A minibinder on an HxlR-type helix-turn-helix protein, one change at a time

Our target is the HTH hxlR-type domain-containing protein from Gammaproteobacteria, and the binder is a 94-residue minibinder. Proteins of this family are winged-helix DNA-binding regulators of transcription. The structures here are modelled, and the binding outcomes are computed judgments of interface quality that no experiment has tested.

The target's sequence: MRWEDVNTQTCSIAKATSVFGDRWTLLIVRQIFLGLRRFSDIQKSLGITKHRLTDRLNRLIEEDLVFKHLYDEKYNRFEYRLTEKGLDLYPVLITLTQWGDKWMCDSDGVPVEYVHTECGEVAHPRLSCSCCGKPLDLSNLTLKAGPGVLAKCCRGVMSDEDQMLYGRIMDAEAKADKQ

The starting binder's sequence: MTLKEAIKEAGKELADEADSEYSIEFAESLYDLAENYEDVDDFDEDIVEDVVENMAQHLQPIIDKIEGLSDDELDKLVDNFLDALEEKLLEIAQ

In the starting design, two binder helices, the third and the fourth, did the work. On helix 3, D46 formed a salt bridge with the target's R77, D50 formed one with R38, and E49 paired with K44 while also hydrogen bonding to S40. Further along, V52 sat against K50, E53 packed on F39 and Y80 and hydrogen bonded to Y80, and A56 and Q57 met T54, with Q57 also hydrogen bonding to N58. On helix 4, D72 and D75 held R52, D75 also reached T49 and H51, V78 lay on H51, and D79 hydrogen bonded to the backbone of K50. L82, D83 and E86 all converged on the K50 side chain. So this was an acidic binder on a basic surface. As we go, ask what each position needs: charge, length, or greasy surface.

The first variant was E53K plus Q57S, both on helix 3. E53 packed on the target's F39 and Y80 and hydrogen bonded to Y80, while Q57 touched T54 and hydrogen bonded to N58. This variant ranked far lower than the starting design, which remained the running best. The model gave no reliable placement, so there were no new contacts to read. One change put a positive charge on a surface already rich in lysine and arginine, and the other shortened a side chain; the pair can't tell us which mattered more.

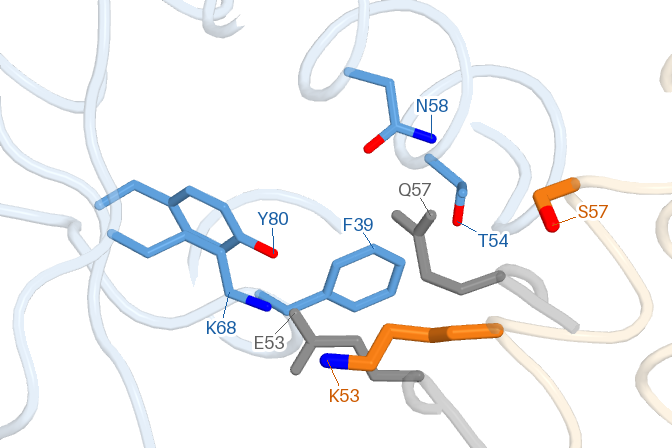
Close-up of E53K plus Q57S, with the old side chains in gray, the new ones in orange and the target's F39, T54, N58, K68 and Y80 in blue. The close-ups each come from a single predicted structure, whose polar contacts are dashed; the discussion ignores those that don't recur across predictions.

The second variant, again built on the starting design, combined E53D with D83N. E53 had its contacts with F39 and Y80, and D83, on helix 4, formed a salt bridge with the target's K50. Computed binding went down sharply, and the starting design stayed in place. Again the binder had no trustworthy position. The aspartate is shorter than glutamate, and the asparagine has no charge to offer K50, so either change could have contributed.

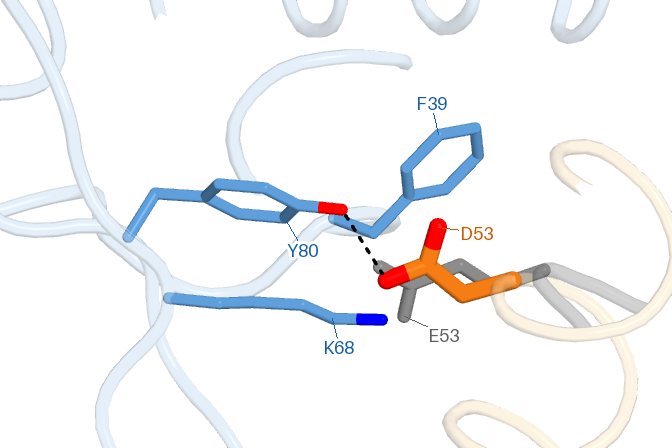
Close-up of E53D beside the target's F39, K68 and Y80.

Next came E53M plus D75N. You know E53's role by now. D75, on helix 4, was the busiest acid in the design: a salt bridge with the target's R52, hydrogen bonds to T49 and H51, and packing on T49 and R52. This variant was predicted to weaken binding by a large margin, so it was not carried forward. No dependable interface came out of the modelling. Both changes removed a negative charge, which is a plausible shared reason, but the effects were not separated.

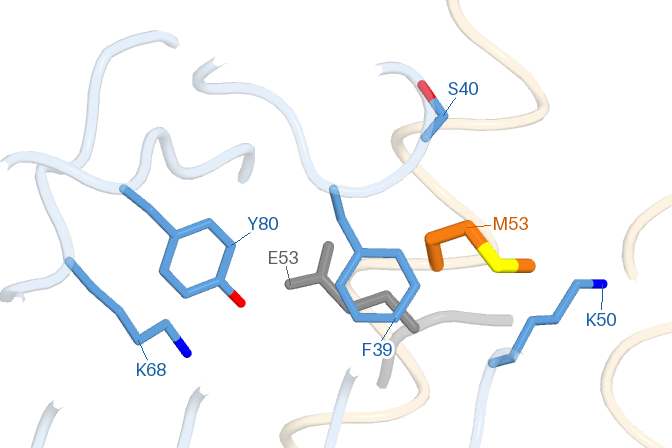
Close-up of E53M beside the target's F39, S40, K50, K68 and Y80.

Now a single, very conservative change: E86D, near the end of helix 4. E86 formed a salt bridge with the target's K50. The variant was expected to be a much weaker binder, and the running best was unchanged. Its pose could not be trusted, so we can't see what became of the salt bridge. The charge was kept and only length was lost, so the likeliest reading is that the shorter acid reached K50 less well. That alone hardly explains so large a drop.

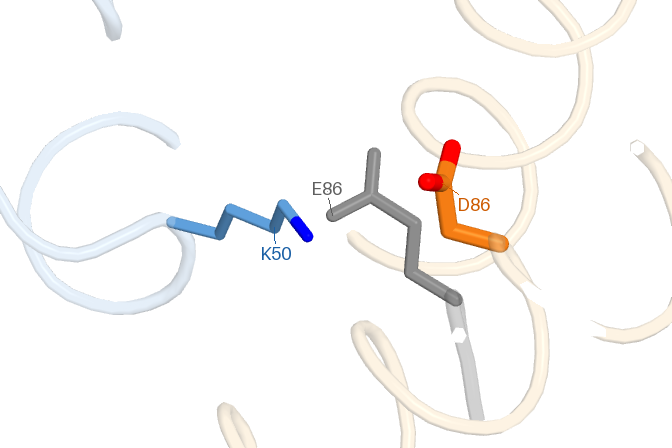
Close-up of E86D beside the target's K50.

V52L was also a small step, one greasy side chain for a slightly larger one. V52, on helix 3, packed against the target's K50. The variant ranked far worse, and the starting design was kept. The new leucine had no contacts we could rely on. Perhaps the extra bulk did not fit in this spot, but the contacts don't show it.

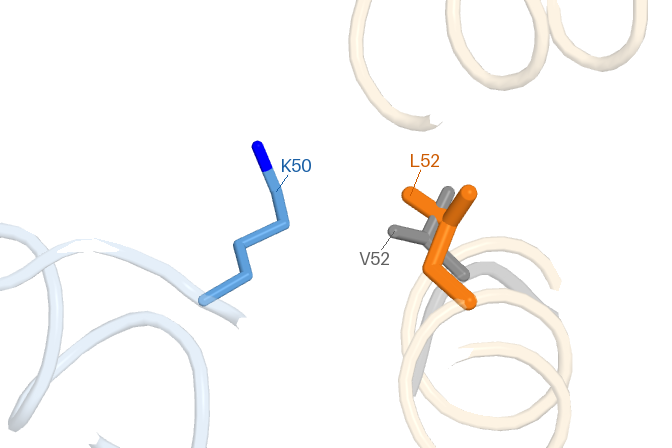
Close-up of V52L beside the target's K50.

D75L tested D75 by itself. The aspartate had its salt bridge with the target's R52, its hydrogen bonds to T49 and H51, and its packing on T49 and R52. Computed binding fell a long way, and the change was dropped. The prediction did not settle on a believable complex. Here the inference is simple: leucine can neither pair with an arginine nor hydrogen bond through its side chain, so it could replace none of D75's polar contacts.

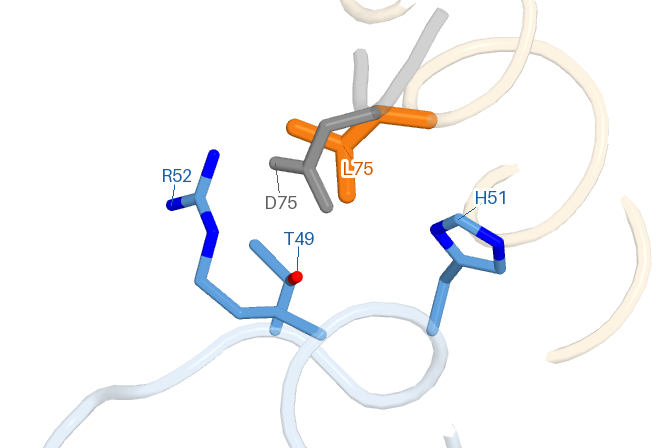
Close-up of D75L beside the target's T49, H51 and R52.

Then Q57W, on helix 3, with the starting design still as the parent. Q57 packed on the target's T54 and hydrogen bonded to N58. This variant was predicted to strengthen binding by a wide margin, and it became the running best. W57 packed on T54, L57, N58, I61, K68 and Y80 of the target, and hydrogen bonded to Y80. Nearby, the binder's D50 now also packed on R77, and Q60 on T54. The probable reason is that a large aromatic side chain covered a partly greasy patch that glutamine had left mostly open.

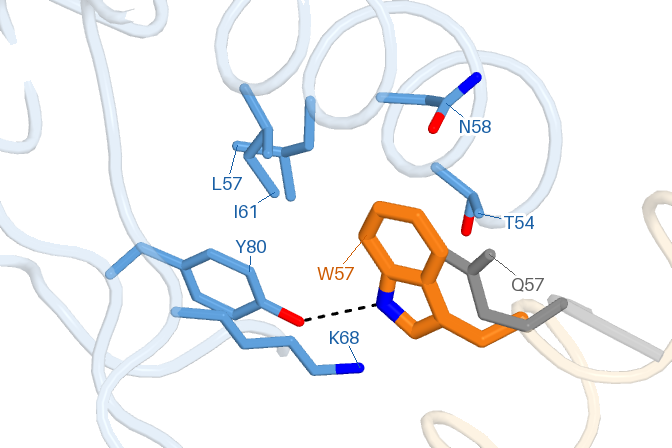
Close-up of Q57W beside the target's T54, L57, N58, I61, K68 and Y80.

From here the parent carried W57. The next change was L82R on helix 4, where L82 packed on the target's K50. The variant ranked far lower than its parent, so W57 went forward without it. No secure pose emerged. An arginine here would bring positive charge toward a lysine, and repulsion is a reasonable guess.

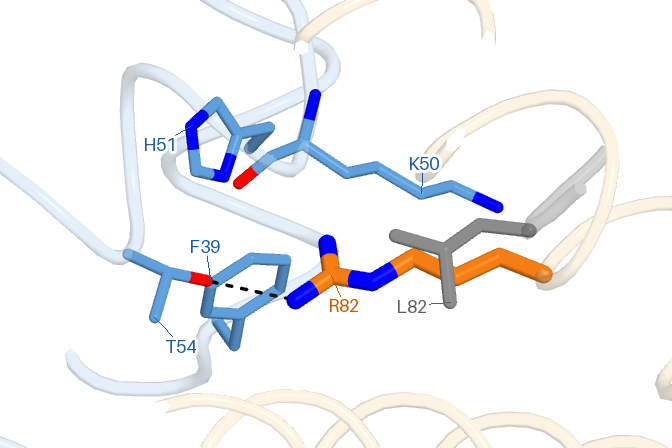
Close-up of L82R beside the target's F39, K50, H51 and T54.

A56K came next, on helix 3, one position before the tryptophan. A56 made only a slight contact with the target's T54. The variant was expected to bind much more weakly, and the running best held. This time there was a pose to look at, and it had shifted. K56 still only grazed T54. The binder's L3 and Y37 now packed on the target's Y75, and Y37 on N76 as well, but E49 had lost its hydrogen bond to S40 and its salt bridge with K44, and D50 its salt bridge with R38. A long, charged side chain in place of a small one may have pushed the binder out of its earlier seat.

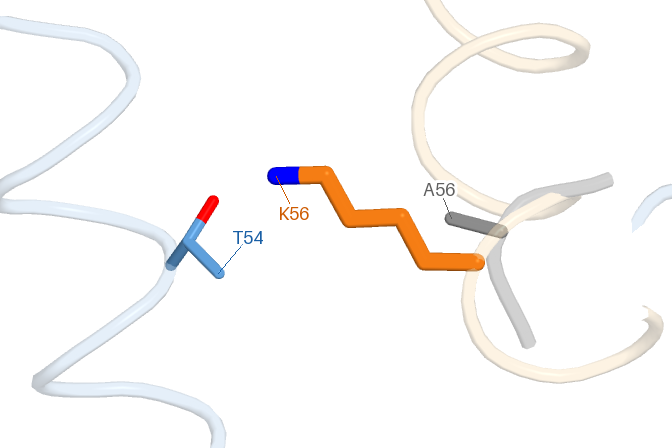
Close-up of A56K beside the target's T54, with the old binder laid onto the new pose.

E53K returned, now alone and with W57 in place. E53 still packed on the target's F39 and Y80 and hydrogen bonded to Y80. Computed binding dropped steeply, and the parent was retained. The complex was again too uncertain to read. So this change was harmful without Q57S beside it, and the tryptophan did not rescue it. Reversing the charge on a basic surface remains the likely reason.

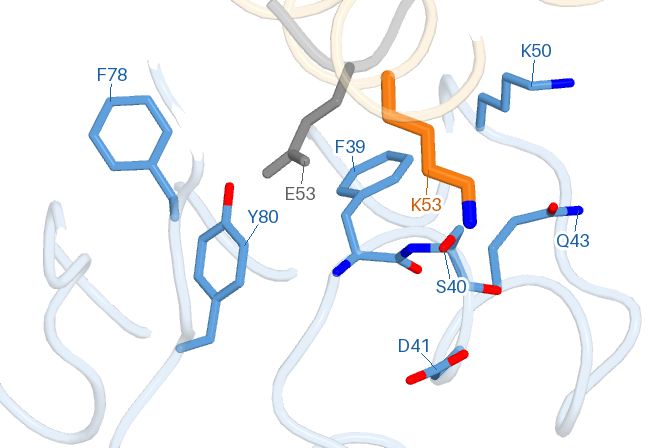
Close-up of E53K beside the target's F39, S40, D41, Q43, K50, F78 and Y80, with the variant laid onto the earlier design's pose.

The following variant joined E49Q plus E53Q, neutralizing two acids on helix 3. E49 hydrogen bonded to the target's S40 and formed a salt bridge with K44; E53 had its place on F39 and Y80. The pair ranked far worse than the running best, which stayed as it was. Neither glutamine could be placed with confidence. Glutamine is close to glutamate in size, so the lost charge is the natural suspect, though we can't say at which position.

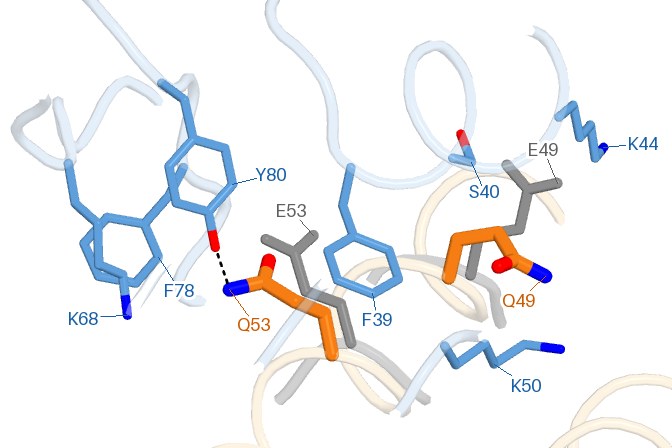
Close-up of E49Q plus E53Q beside the target's F39, S40, K44, K50, K68, F78 and Y80.

W57I plus D75H touched both helices. W57 covered the target's T54, L57, N58, I61, K68 and Y80, with a hydrogen bond to Y80, and D75 held R52 and T49. This variant was predicted to weaken binding severely, and neither change was kept. The model offered no firm interface. Isoleucine is smaller and not aromatic, and histidine lacks aspartate's negative charge; the blame can't be divided.

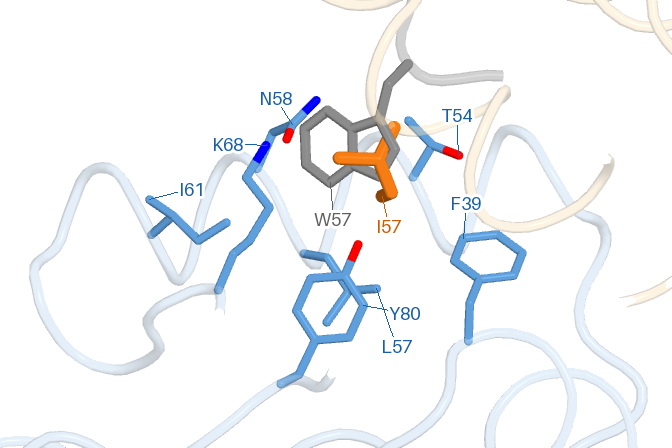
Close-up of W57I beside the target's F39, T54, L57, N58, I61, K68 and Y80.

W57D then changed the tryptophan alone, with the same broad set of contacts at stake. The variant was expected to be a far weaker binder, and W57 stayed. Where the aspartate would sit remained unresolved. A small charged side chain can't cover a greasy patch as an aromatic one does, which probably accounts for much of the loss.

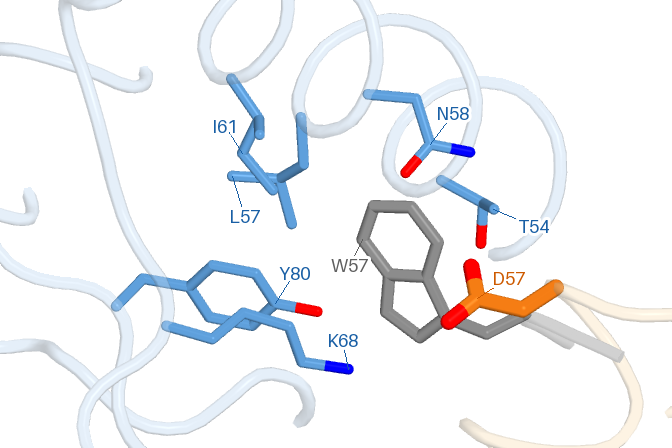
Close-up of W57D beside the target's T54, L57, N58, I61, K68 and Y80.

Q60L moved one turn along helix 3 from W57. Q60 packed on the target's T54. The variant ranked better than its parent, a clear gain though not a dramatic one, and it became the running best. L60 packed on T54 and also on N58. A likely reason is that leucine gives up less than glutamine when it is buried against the target.

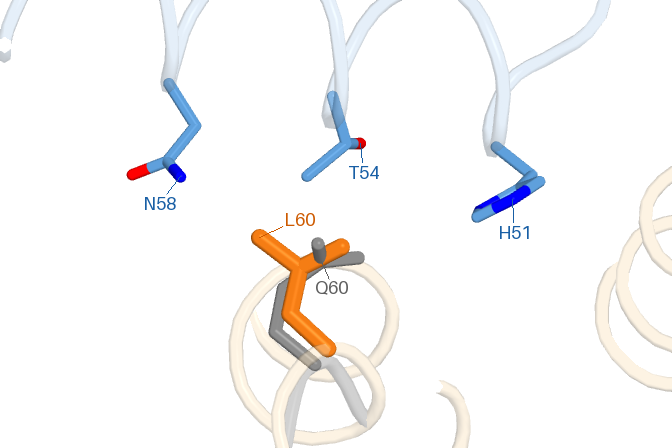
Close-up of Q60L beside the target's H51, T54 and N58.

With W57 and L60 both in place, the next variant was E49M plus D50S. E49 had its hydrogen bond to the target's S40 and its salt bridge with K44; D50 had salt bridges with R38 and R77 and packed on R77. Computed binding went up, again by a clear step, and both changes were carried forward. That may surprise you, because the new side chains did less: M49 only brushed S40, and S50 kept just its packing on R77. The salt bridge between the binder's D46 and R77 went too. In exchange, L3 packed on Y75, Y37 packed on N76, and the backbone of N36 hydrogen bonded to N76. Perhaps these new contacts outweighed the lost charge pairs, but the two changes were never separated.

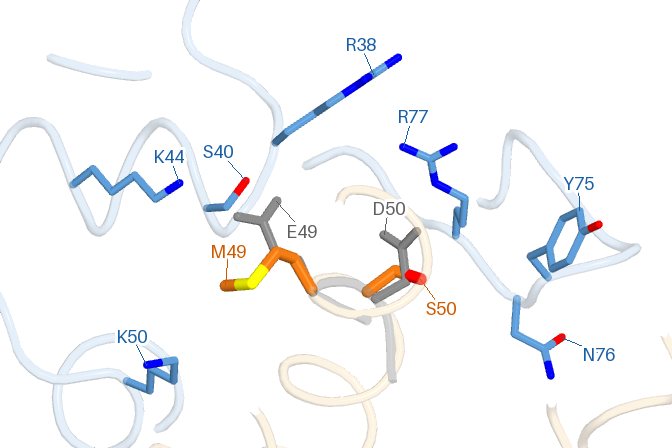
Close-up of E49M plus D50S beside the target's R38, S40, K44, K50, Y75, N76 and R77.

D79Q was tried on that design. D79, on helix 4, packed on the target's T49, and its side chain hydrogen bonded to the backbone of K50. The variant ranked level with its parent, so the running best did not change. Q79 kept both contacts. The negative charge seems to have mattered little here, since a neutral polar side chain did the same job.

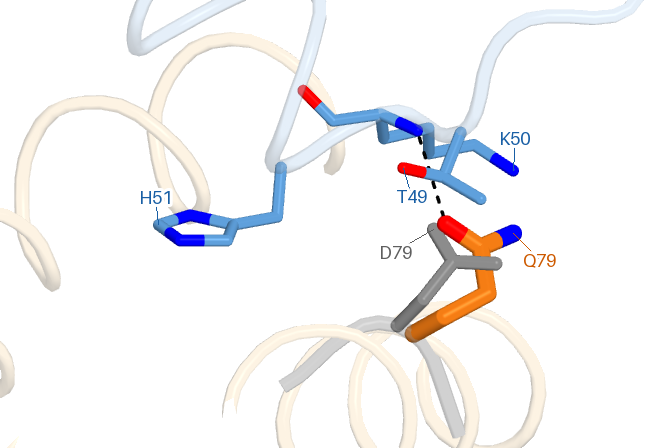
Close-up of D79Q beside the target's T49, K50 and H51.

That was the last variant. The overall best was the one with E49M plus D50S, which also carried Q57W and Q60L, and it ranked far better than the starting design.

The final binder's sequence: MTLKEAIKEAGKELADEADSEYSIEFAESLYDLAENYEDVDDFDEDIVMSVVENMAWHLLPIIDKIEGLSDDELDKLVDNFLDALEEKLLEIAQ

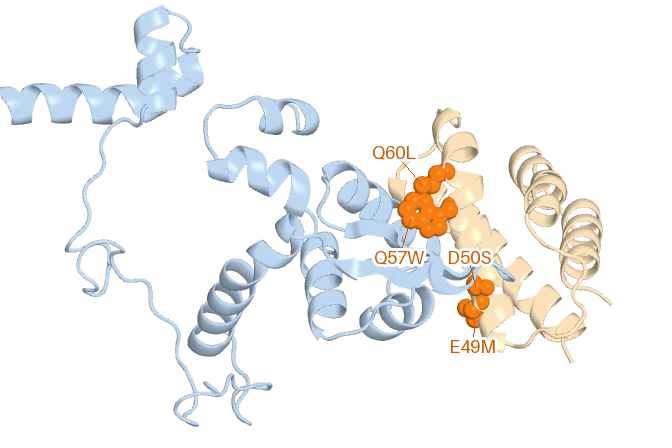
The whole final complex, with the target in pale blue, the binder in pale orange and the side chains that differ from the start as orange spheres.

So what does this target seem to want? The predictions favor a large aromatic side chain at binder position 57, over the target's T54, L57, N58, I61, K68 and Y80. Aspartate alone failed there, and isoleucine failed alongside another change. They favor leucine over glutamine at 60, next to that patch. They favor glutamate at 53, facing F39 and Y80: lysine failed by itself, while aspartate, methionine and glutamine failed only in company, so those verdicts are less certain.

On helix 4, the predictions favor keeping D75 for R52 and T49; leucine failed there alone. Around K50, they favor E86 at its full length, a greasy side chain rather than arginine at 82, and valine rather than leucine at 52. D83 probably belongs with them, though it was only tested in a pair. Position 79 appears to need a polar side chain, charged or not. At 56, small looks safer than long and charged.

Finally, not every acid earned its place. Giving up E49 and D50 together went with a better rank, while contacts grew around Y75 and N76. The predictions favor acids where they hold R52 and K50, greasy cover around W57, and no added positive charge on this basic surface.